Target, a type II toxin-antitoxin system PemK/MazF family toxin from Chloroflexota: MPSSTTYEAGDVVLVWFRFSGGKGAKKRPAVILSVDPYHRSRADTIIIALTTKMQNAYFGDYDLLDWQAAGLPSPSRSKGVIQTIERATIERVFGQLSARDMAALRDSVRLILGL

Starting binder, a 118-residue nanobody (VHH): EVQLVESGGGLVQPGGSLRLSCTASGMTSDTFKLGWYRQAPGNQRELAATISSSGSIKYADSVKGRFTISRDKNTVYLQMNSLKPEDTAVYYCHLELIYNQFDSEMYWGQGTQVTVSS

Computed backbone of the complex, before any changes:
């Protein structure tokens, strides 16, 4: 019974992403972006979606180098789909991104957000 | 494009019956769960009944024995018997399309009102 009541930035988790327009959702691996002080102050976490669809890259996408070490079953790419979700809705933890993948992912997020 | 077309609902007296239907189209997986959730005013949306593509059925305890879910291809029916005032809610058709253990989509209908009162 794997149970994690604490989540960290860089954790790779399985979650539901809501579609724009509110009519549905998609279950996908995601990376936790938000940090411990954020999690201690509320029940939420901020995540970015991962995909195995590698055909069309968009601005700010990042292909994980160490996807297998992170617990993912296939080569994976981060998408610029960022959402806030309740941590209680996280279904499981796959693992964590490597330090180099997390650093590169953070750079991609800075670019997307103009920071 | 996935579409859910739901019908049924209305006002009935306690002890009465209603039949809901929902047809799913545009499905991109043969593995799915289709059924209803309901939401009473001021409450969270909760499962009422669901049936899978393999025929597996699940009911909420509160409706067991009174509600019967059935499926004919991509249309699901909910027969609601012995209705009580606490069954008053908006009933939402719900579809989960399952591609693999890490890849699913879910969709909601627009909802249909069921009101049980004298």
């Amino acid at each position: 019974m794997p149970s994690s009541t604490t989540y960290e930035a860089g954790d790779v988790v399985l979650v539901w992403f809501r579609f724009s327009g509110g009519k549905g959702a998609k279950k996908r691996p995601a990376v936790i972006l938000s940090v411990d002080p954020y999690h201690r102050s509320r029940a939420d976490t901020i995540i970015i979606a991962l995909t195995t669809k590698m055909q069309n890259a968009y601005f700010g996408d990042y292909d994980l180098l160490d996807w297998q070490a992170a617990g993912l079953p296939s080569p994976s790419r981060s998408k610029g789909v960022i959402q806030t979700i309740e941590r209680a809705t996280i279904e499981r933890v796959f693992g964590q991104l490597s330090a180099r993948d997390m650093a590169a992912l953070r750079d991609s997020v800075r670019l997307i957000l103009g920071l | 494009e996935v579409q859910l077309v739901e019908s049924g609902g209305g006002l009935v007296q306690p002890g009465g019956s209603l039949r809901l239907s929902c047809t799913a189209s545009g499905m991109t997986s043969d593995t799915f769960k289709l059924g209803w959730y309901r939401q009473a005013p001021g409450n969270q949306r909760e499962l009422a009944a669901t049936i899978s593509s393999s025929g597996s059925i699940k009911y909420a305890d509160s409706v067991k024995g009174r509600f019967t879910i059935s499926r004919d291809k991509n249309t699901v029916y909910l027969q609601m018997n012995s209705l009580k005032p606490e069954d008053t809610a908006v009933y939402y058709c719900h579809l989960e399309l399952i591609y693999n253990q890490f890849d699913s989509e879910m969709y909601w209908g627009q909802g249909t009102q069921v009101t049980v009162s004298s």

The site lay on target strands carrying Trp16, Phe19, Phe94 and the basic run Lys26, Lys27 and Arg28, with loops contributing Lys23, Pro73 and Ser74. The starting binder met it through CDR3, where Ser104 and Met106 formed backbone hydrogen bonds with target Lys27 and Ala25, respectively. Residues are numbered sequentially along each chain, not by an antibody scheme.

All structures and effects on binding were computed, not measured. Each mutant was compared with its parent, the best design up to that point.

## Mutant 1: E96D, F102L, S104E

In the starting binder, Glu96 rested against target Trp16, Phe102 against Pro73 and Phe94, and Ser104 against Lys27. From what the model said, E96D, F102L and S104E together likely had little effect on binding, and the parent was kept. Asp96 only grazed target Trp16, while Leu102 added a contact with Pro29, and Glu104 reached Trp16 and formed a salt bridge with Lys27. Gains and losses may have cancelled.

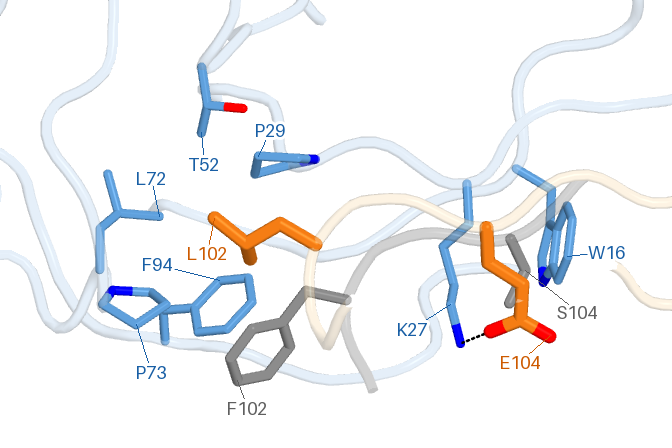
F102L and S104E near target Trp16, Lys27, Pro29, Pro73 and Phe94, with old side chains in gray, new ones in orange and target residues in blue. The close-ups each come from a single predicted structure, whose polar contacts are dashed; only those that persist from model to model count as bonds in the text.

## Mutant 2: S104A

S104A removed the hydroxyl from a serine that lay against target Lys27. This substitution was predicted to strengthen the interaction, and the mutant became the parent. Ala104 kept the backbone hydrogen bond and the packing with target Lys27, and also touched Trp16. A methyl group probably suited the indole ring and the lysine's hydrocarbon stem better than a small polar side chain did.

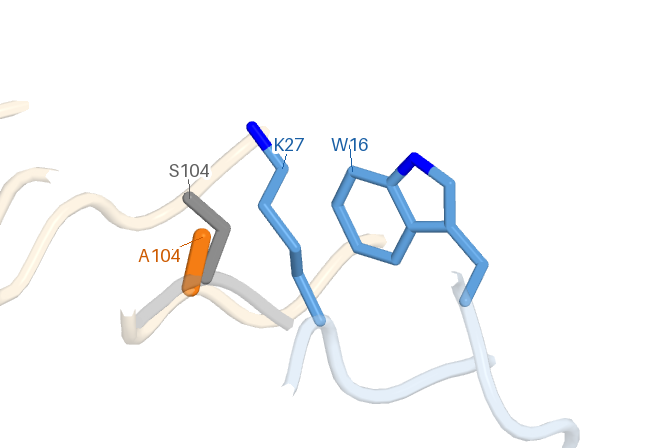
S104A beside target Trp16 and Lys27.

## Mutant 3: E96D, A104T

E96D and A104T altered two residues that both touched target Trp16 and Lys27, with Glu96 now forming a salt bridge to the lysine. In the prediction, this pair strongly disfavored binding, and it was discarded. The binder could not be placed reliably, so its new contacts were unknown. The shorter acid may have lost reach, and the branched threonine may have crowded the paired backbones.

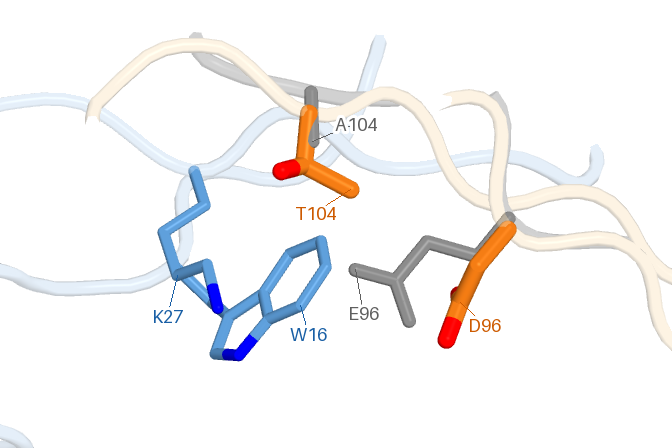
A104T and E96D with target Trp16 and Lys27.

## Mutant 4: F102Y, D103P, E105A

The parent's Phe102 touched target Pro73 and Phe94, its Asp103 formed salt bridges with Lys26 and Arg28, and its Glu105 met Phe19 and paired with Lys26. Introducing F102Y, D103P and E105A gave much looser predicted binding, and the parent stood. No dependable complex emerged. Removing two acids from a basic surface or constraining the loop with proline could have been responsible, but the effects were not separable.

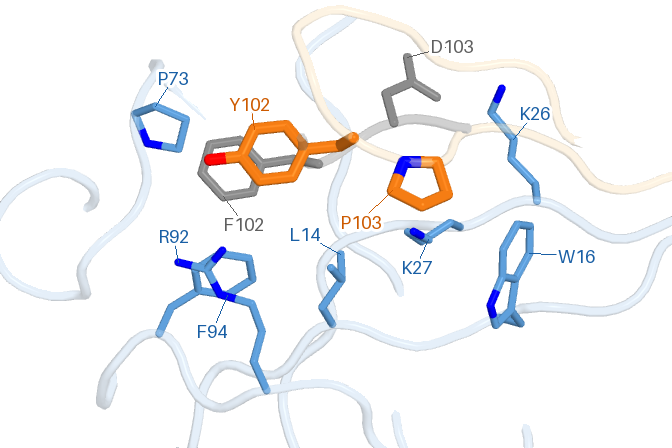
F102Y and D103P, overlaid on the parent's pose, near target Lys26, Lys27, Pro73 and Phe94.

## Mutant 5: E96D

E96D alone shortened by one methylene the acid that touched target Trp16 and paired with Lys27. According to the model, it likely diminished binding, and it was not kept. Asp96 lost the salt bridge and scarcely reached target Trp16, suggesting that side-chain length mattered even with the charge unchanged. The loss was smaller than in mutant 3, which implied an added cost from A104T there.

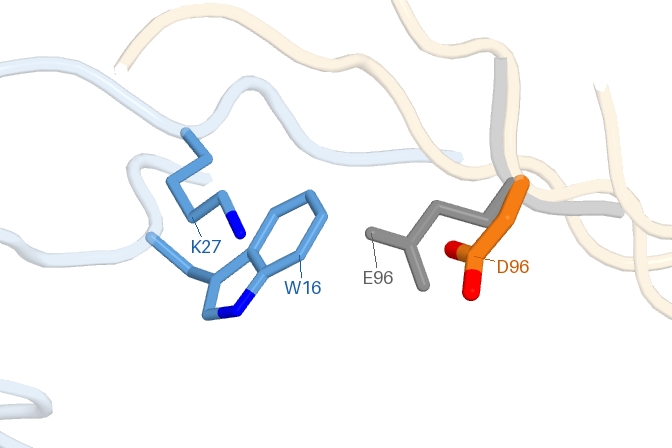
E96D next to target Trp16 and Lys27.

## Mutant 6: E96N, Y107G

E96N replaced the acid facing target Trp16 and Lys27 with a shorter amide, and Y107G removed the ring that lay on target Phe19. Together they greatly weakened the modelled interaction and were dropped. The binder's position was too uncertain for contacts to be assigned. Loss of the charge, loss of aromatic packing and the flexibility of glycine could each have contributed.

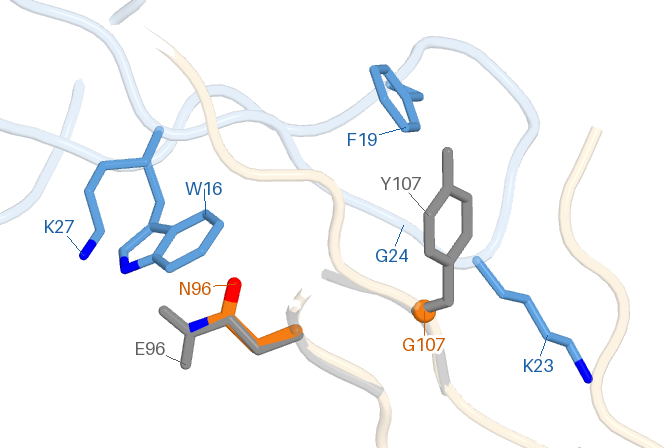
Y107G and E96N, superimposed on the parent's pose, with target Trp16, Phe19 and Lys27.

## Mutant 7: Y107W

Y107W enlarged the aromatic side chain resting on target Phe19. This substitution had a roughly neutral influence on computed binding, so the parent was retained. Trp107 stayed on target Phe19 and extended to Lys23 and Gly24. The larger ring evidently fitted, but its extra contacts brought no clear benefit in this parent.

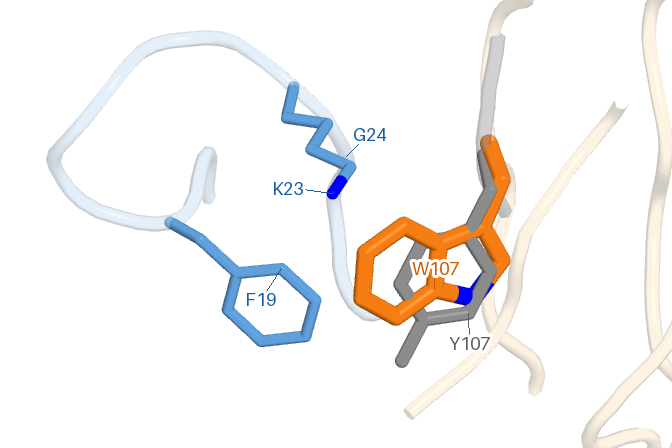
Y107W against target Phe19, Lys23 and Gly24.

## Mutant 8: E96D, F102L, D103N

In the parent, Glu96 engaged target Trp16 and Lys27, Phe102 touched Pro73 and Phe94, and Asp103 paired with Lys26 and Arg28. With E96D, F102L and D103N introduced, predicted binding was looser, and none was carried forward. Leu102 preserved the packing, but Asp96 had no lasting contact and Asn103 only brushed target Lys27 and Arg28. Lost salt bridges were a plausible cause, although E96D alone had already produced a setback of this kind.

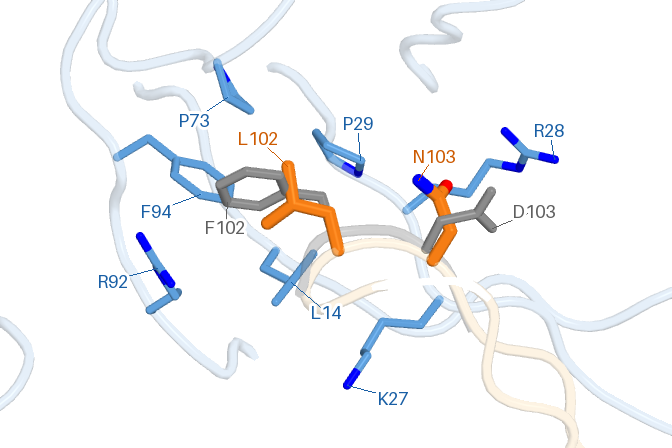
F102L and D103N near target Lys27, Arg28, Pro73 and Phe94.

## Mutant 9: D103G, A104V, Y107P

D103G, A104V and Y107P replaced the acid paired with target Lys26 and Arg28, the alanine against Trp16 and Lys27, and the ring on Phe19. The model indicated that they likely diminished binding sharply, and the parent remained. It offered no trustworthy arrangement of the two chains. Besides removing a charge and a ring, the substitutions may have distorted the stretch of CDR3 that paired with the target backbone.

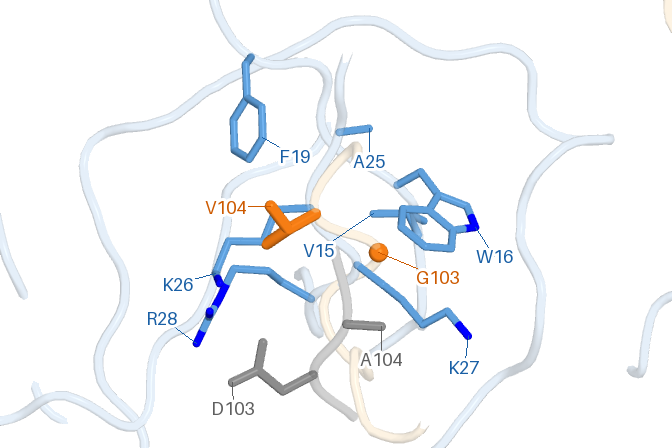
A104V and D103G, laid onto the parent's pose, with target Trp16, Lys26, Lys27 and Arg28.

## Mutant 10: E105V

E105V put a hydrophobic side chain in place of the acid that touched target Phe19 and formed a salt bridge with Lys26. It left the predicted interaction about the same and was not adopted. Val105 packed against both target residues. The salt bridge therefore seemed dispensable, or else nonpolar contact made up for it.

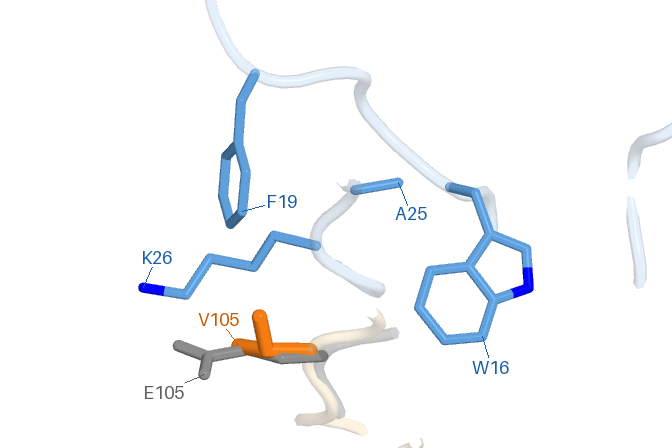
E105V beside target Phe19 and Lys26.

## Mutant 11: I98D, F102Y, A104S

The binder's Ile98 had no consistent target contact, whereas Phe102 lay on target Pro73 and Phe94, and Ala104 on Trp16 and Lys27. I98D, F102Y and A104S within CDR3 disfavored binding in the model, and the parent was unchanged. The predicted placement was unreliable. Reversing the favorable substitution of mutant 2 probably contributed, but the roles of the other two were unresolved.

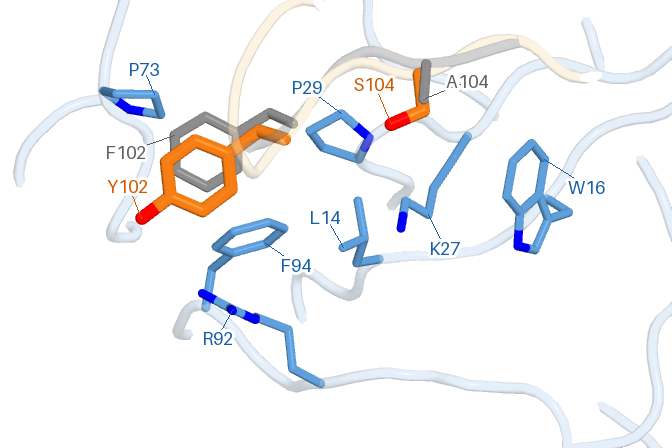
F102Y and A104S with target Trp16, Lys27, Pro73 and Phe94.

## Mutant 12: Q101W, Y107W

The parent's Gln101 only skimmed target Leu14 and Arg92, and its Tyr107 sat on Phe19. When Q101W and Y107W were introduced, predicted binding tightened, and this mutant became the parent. Trp101 packed against target Pro73, Arg92 and Phe94, while Trp107 covered Phe19 and Gly24. Because Y107W alone had been neutral, the gain probably required the broad new surface of Trp101, acting either by itself or with Trp107.

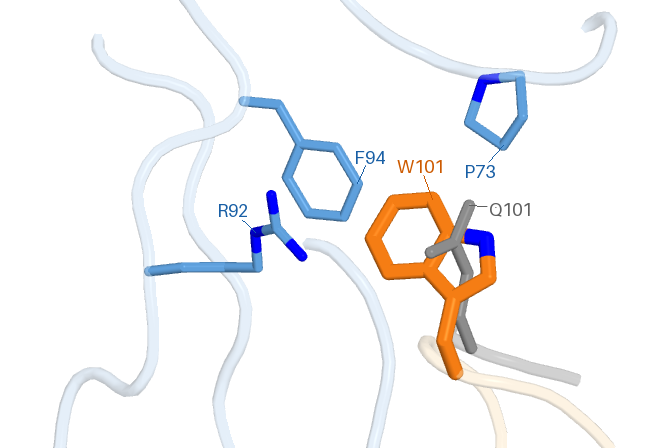
Q101W against target Pro73, Arg92 and Phe94.

## Mutant 13: I98E, F102Y, D103H

In the new parent, Ile98 still lacked a stable contact, Phe102 touched target Pro29, Pro73 and Phe94, and Asp103 paired with target Lys26. From what the model said, I98E, F102Y and D103H likely enhanced binding, and all three were carried forward.

Tyr102 kept the earlier packing, added target Leu14 and formed a hydrogen bond with Ser74. His103 lay against target Arg28, and Glu98 made no persistent contact. The binder gave up the salt bridges from positions 103 and 105 to target Lys26, along with the contact between Glu105 and target Phe19. The new packing and hydrogen bond may have outweighed these losses, but no substitution was isolated, and F102Y had also appeared in two unfavorable combinations.

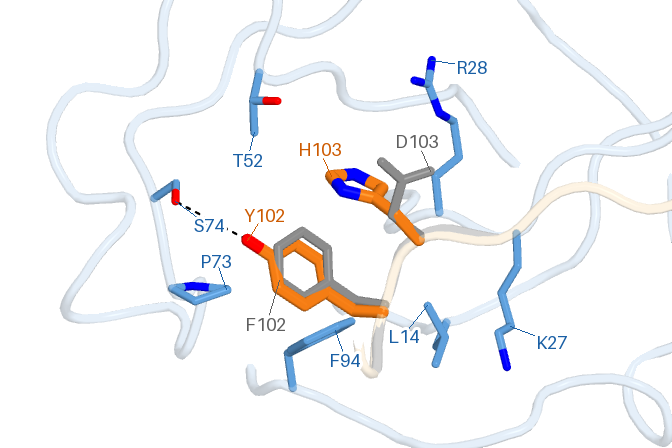
F102Y and D103H near target Leu14, Arg28, Pro73, Ser74 and Phe94.

## Mutant 14: W101R, A104S, W107Y

W101R, A104S and W107Y changed the tryptophan on target Arg92 and Phe94, the alanine on Trp16 and Lys27, and the tryptophan on Phe19, Lys23 and Gly24. The set was predicted to weaken the interaction greatly and was rejected. Arg101 brought a positive charge close to target Arg92, Ser104 lost Trp16, and Tyr107 touched only Phe19. Repulsion and reduced packing were plausible causes, and renewed contacts from the binder's Glu96 to target Trp16 and Lys27 did not compensate.

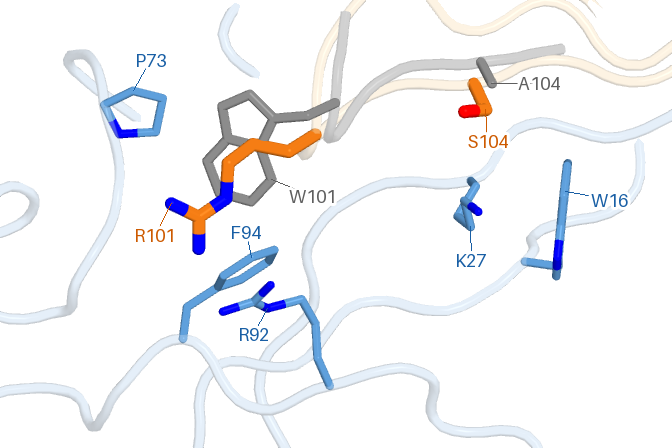
A104S and W101R with target Trp16, Lys27, Arg92 and Phe94.

## Mutant 15: A104S, W107Y

A104S and W107Y were next made with Trp101 intact, again altering the residues on target Trp16 and Lys27 and on Phe19, Lys23 and Gly24. The pair strongly disfavored modelled binding, and the parent was kept. Tyr107 lost target Lys23 and Gly24, but Ser104 retained the alanine's contacts. This only partly explained so large a loss, since tyrosine and tryptophan had been equivalent in mutant 7. Trp107 may have mattered more in the remodelled loop, or the serine hydroxyl may have been costly to bury.

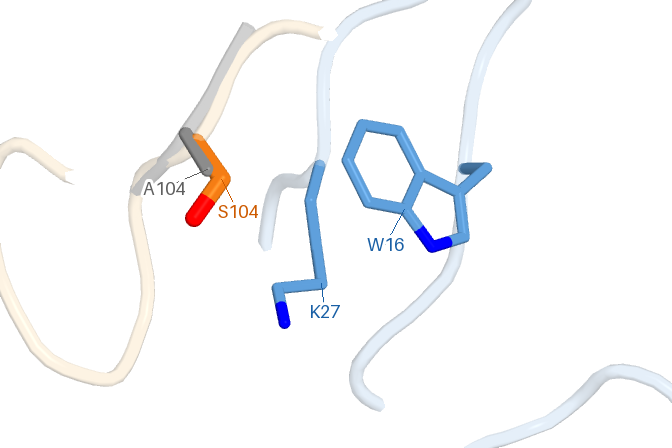
A104S beside target Trp16 and Lys27.

## Mutant 16: A104G, M106Q, W107Y

The parent's Met106 packed against target Trp16 and Ala25, flanked by Ala104 on Trp16 and Lys27 and by Trp107 on Phe19, Lys23 and Gly24. Introducing A104G, M106Q and W107Y gave far looser computed binding, and the mutant was set aside. No bound geometry could be assigned with confidence. Thinning the nonpolar cover over target Trp16 was a possible cause, though the substitutions could not be judged separately.

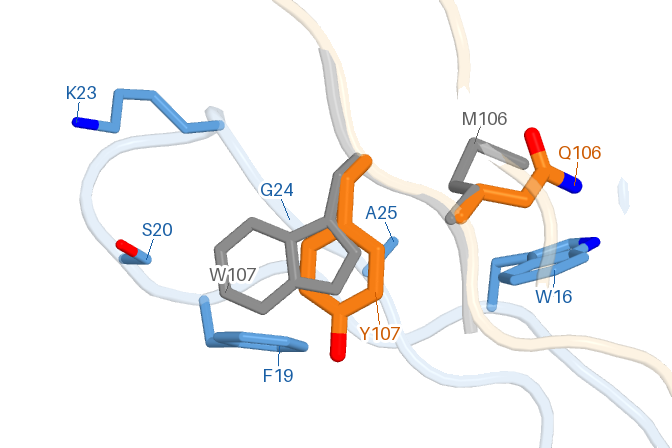
M106Q and W107Y, overlaid on the parent's pose, near target Trp16, Phe19, Lys23, Gly24 and Ala25.

## The final design and the target's preferences

The best design overall was mutant 13: EVQLVESGGGLVQPGGSLRLSCTASGMTSDTFKLGWYRQAPGNQRELAATISSSGSIKYADSVKGRFTISRDKNTVYLQMNSLKPEDTAVYYCHLELEYNWYHAEMWWGQGTQVTVSS

It carried I98E, Q101W, F102Y, D103H, S104A and Y107W and was predicted to bind far better than the starting nanobody, with moderate confidence in the interface. Outside CDR3, two framework residues met target Lys23, Glu1 through a salt bridge and Trp108 through a backbone hydrogen bond.

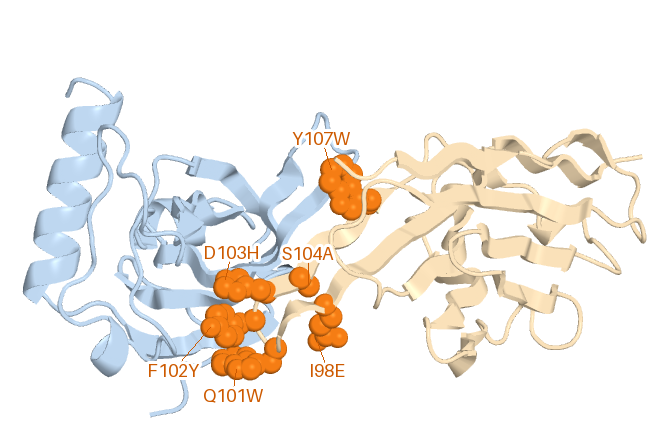
The whole final complex, with the target in pale blue, the binder in pale orange and the side chains that differ from the start as orange spheres.

The predictions favored an interface carried by binder positions 101 to 107. At its center, a small nonpolar Ala104 and a hydrophobic Met106 covered target Trp16 while their backbones paired with Lys27 and Ala25. Large aromatic residues were favored on either side: Trp101 on target Arg92 and Phe94, Tyr102 among Leu14, Pro29, Pro73 and Phe94 with a hydrogen bond to Ser74, and Trp107 across Phe19, Lys23 and Gly24. Their benefits appeared only in combinations.

Although the site was basic, the predictions did not require acids throughout, as the binder accommodated histidine at 103 and valine at 105. They argued against serine at 104 and against shortening Glu96 while it paired with target Lys27. Less directly, combined substitutions counted against a positive charge at 101, branching at 104, a polar residue at 106, and glycine or proline within the contacting stretch of CDR3.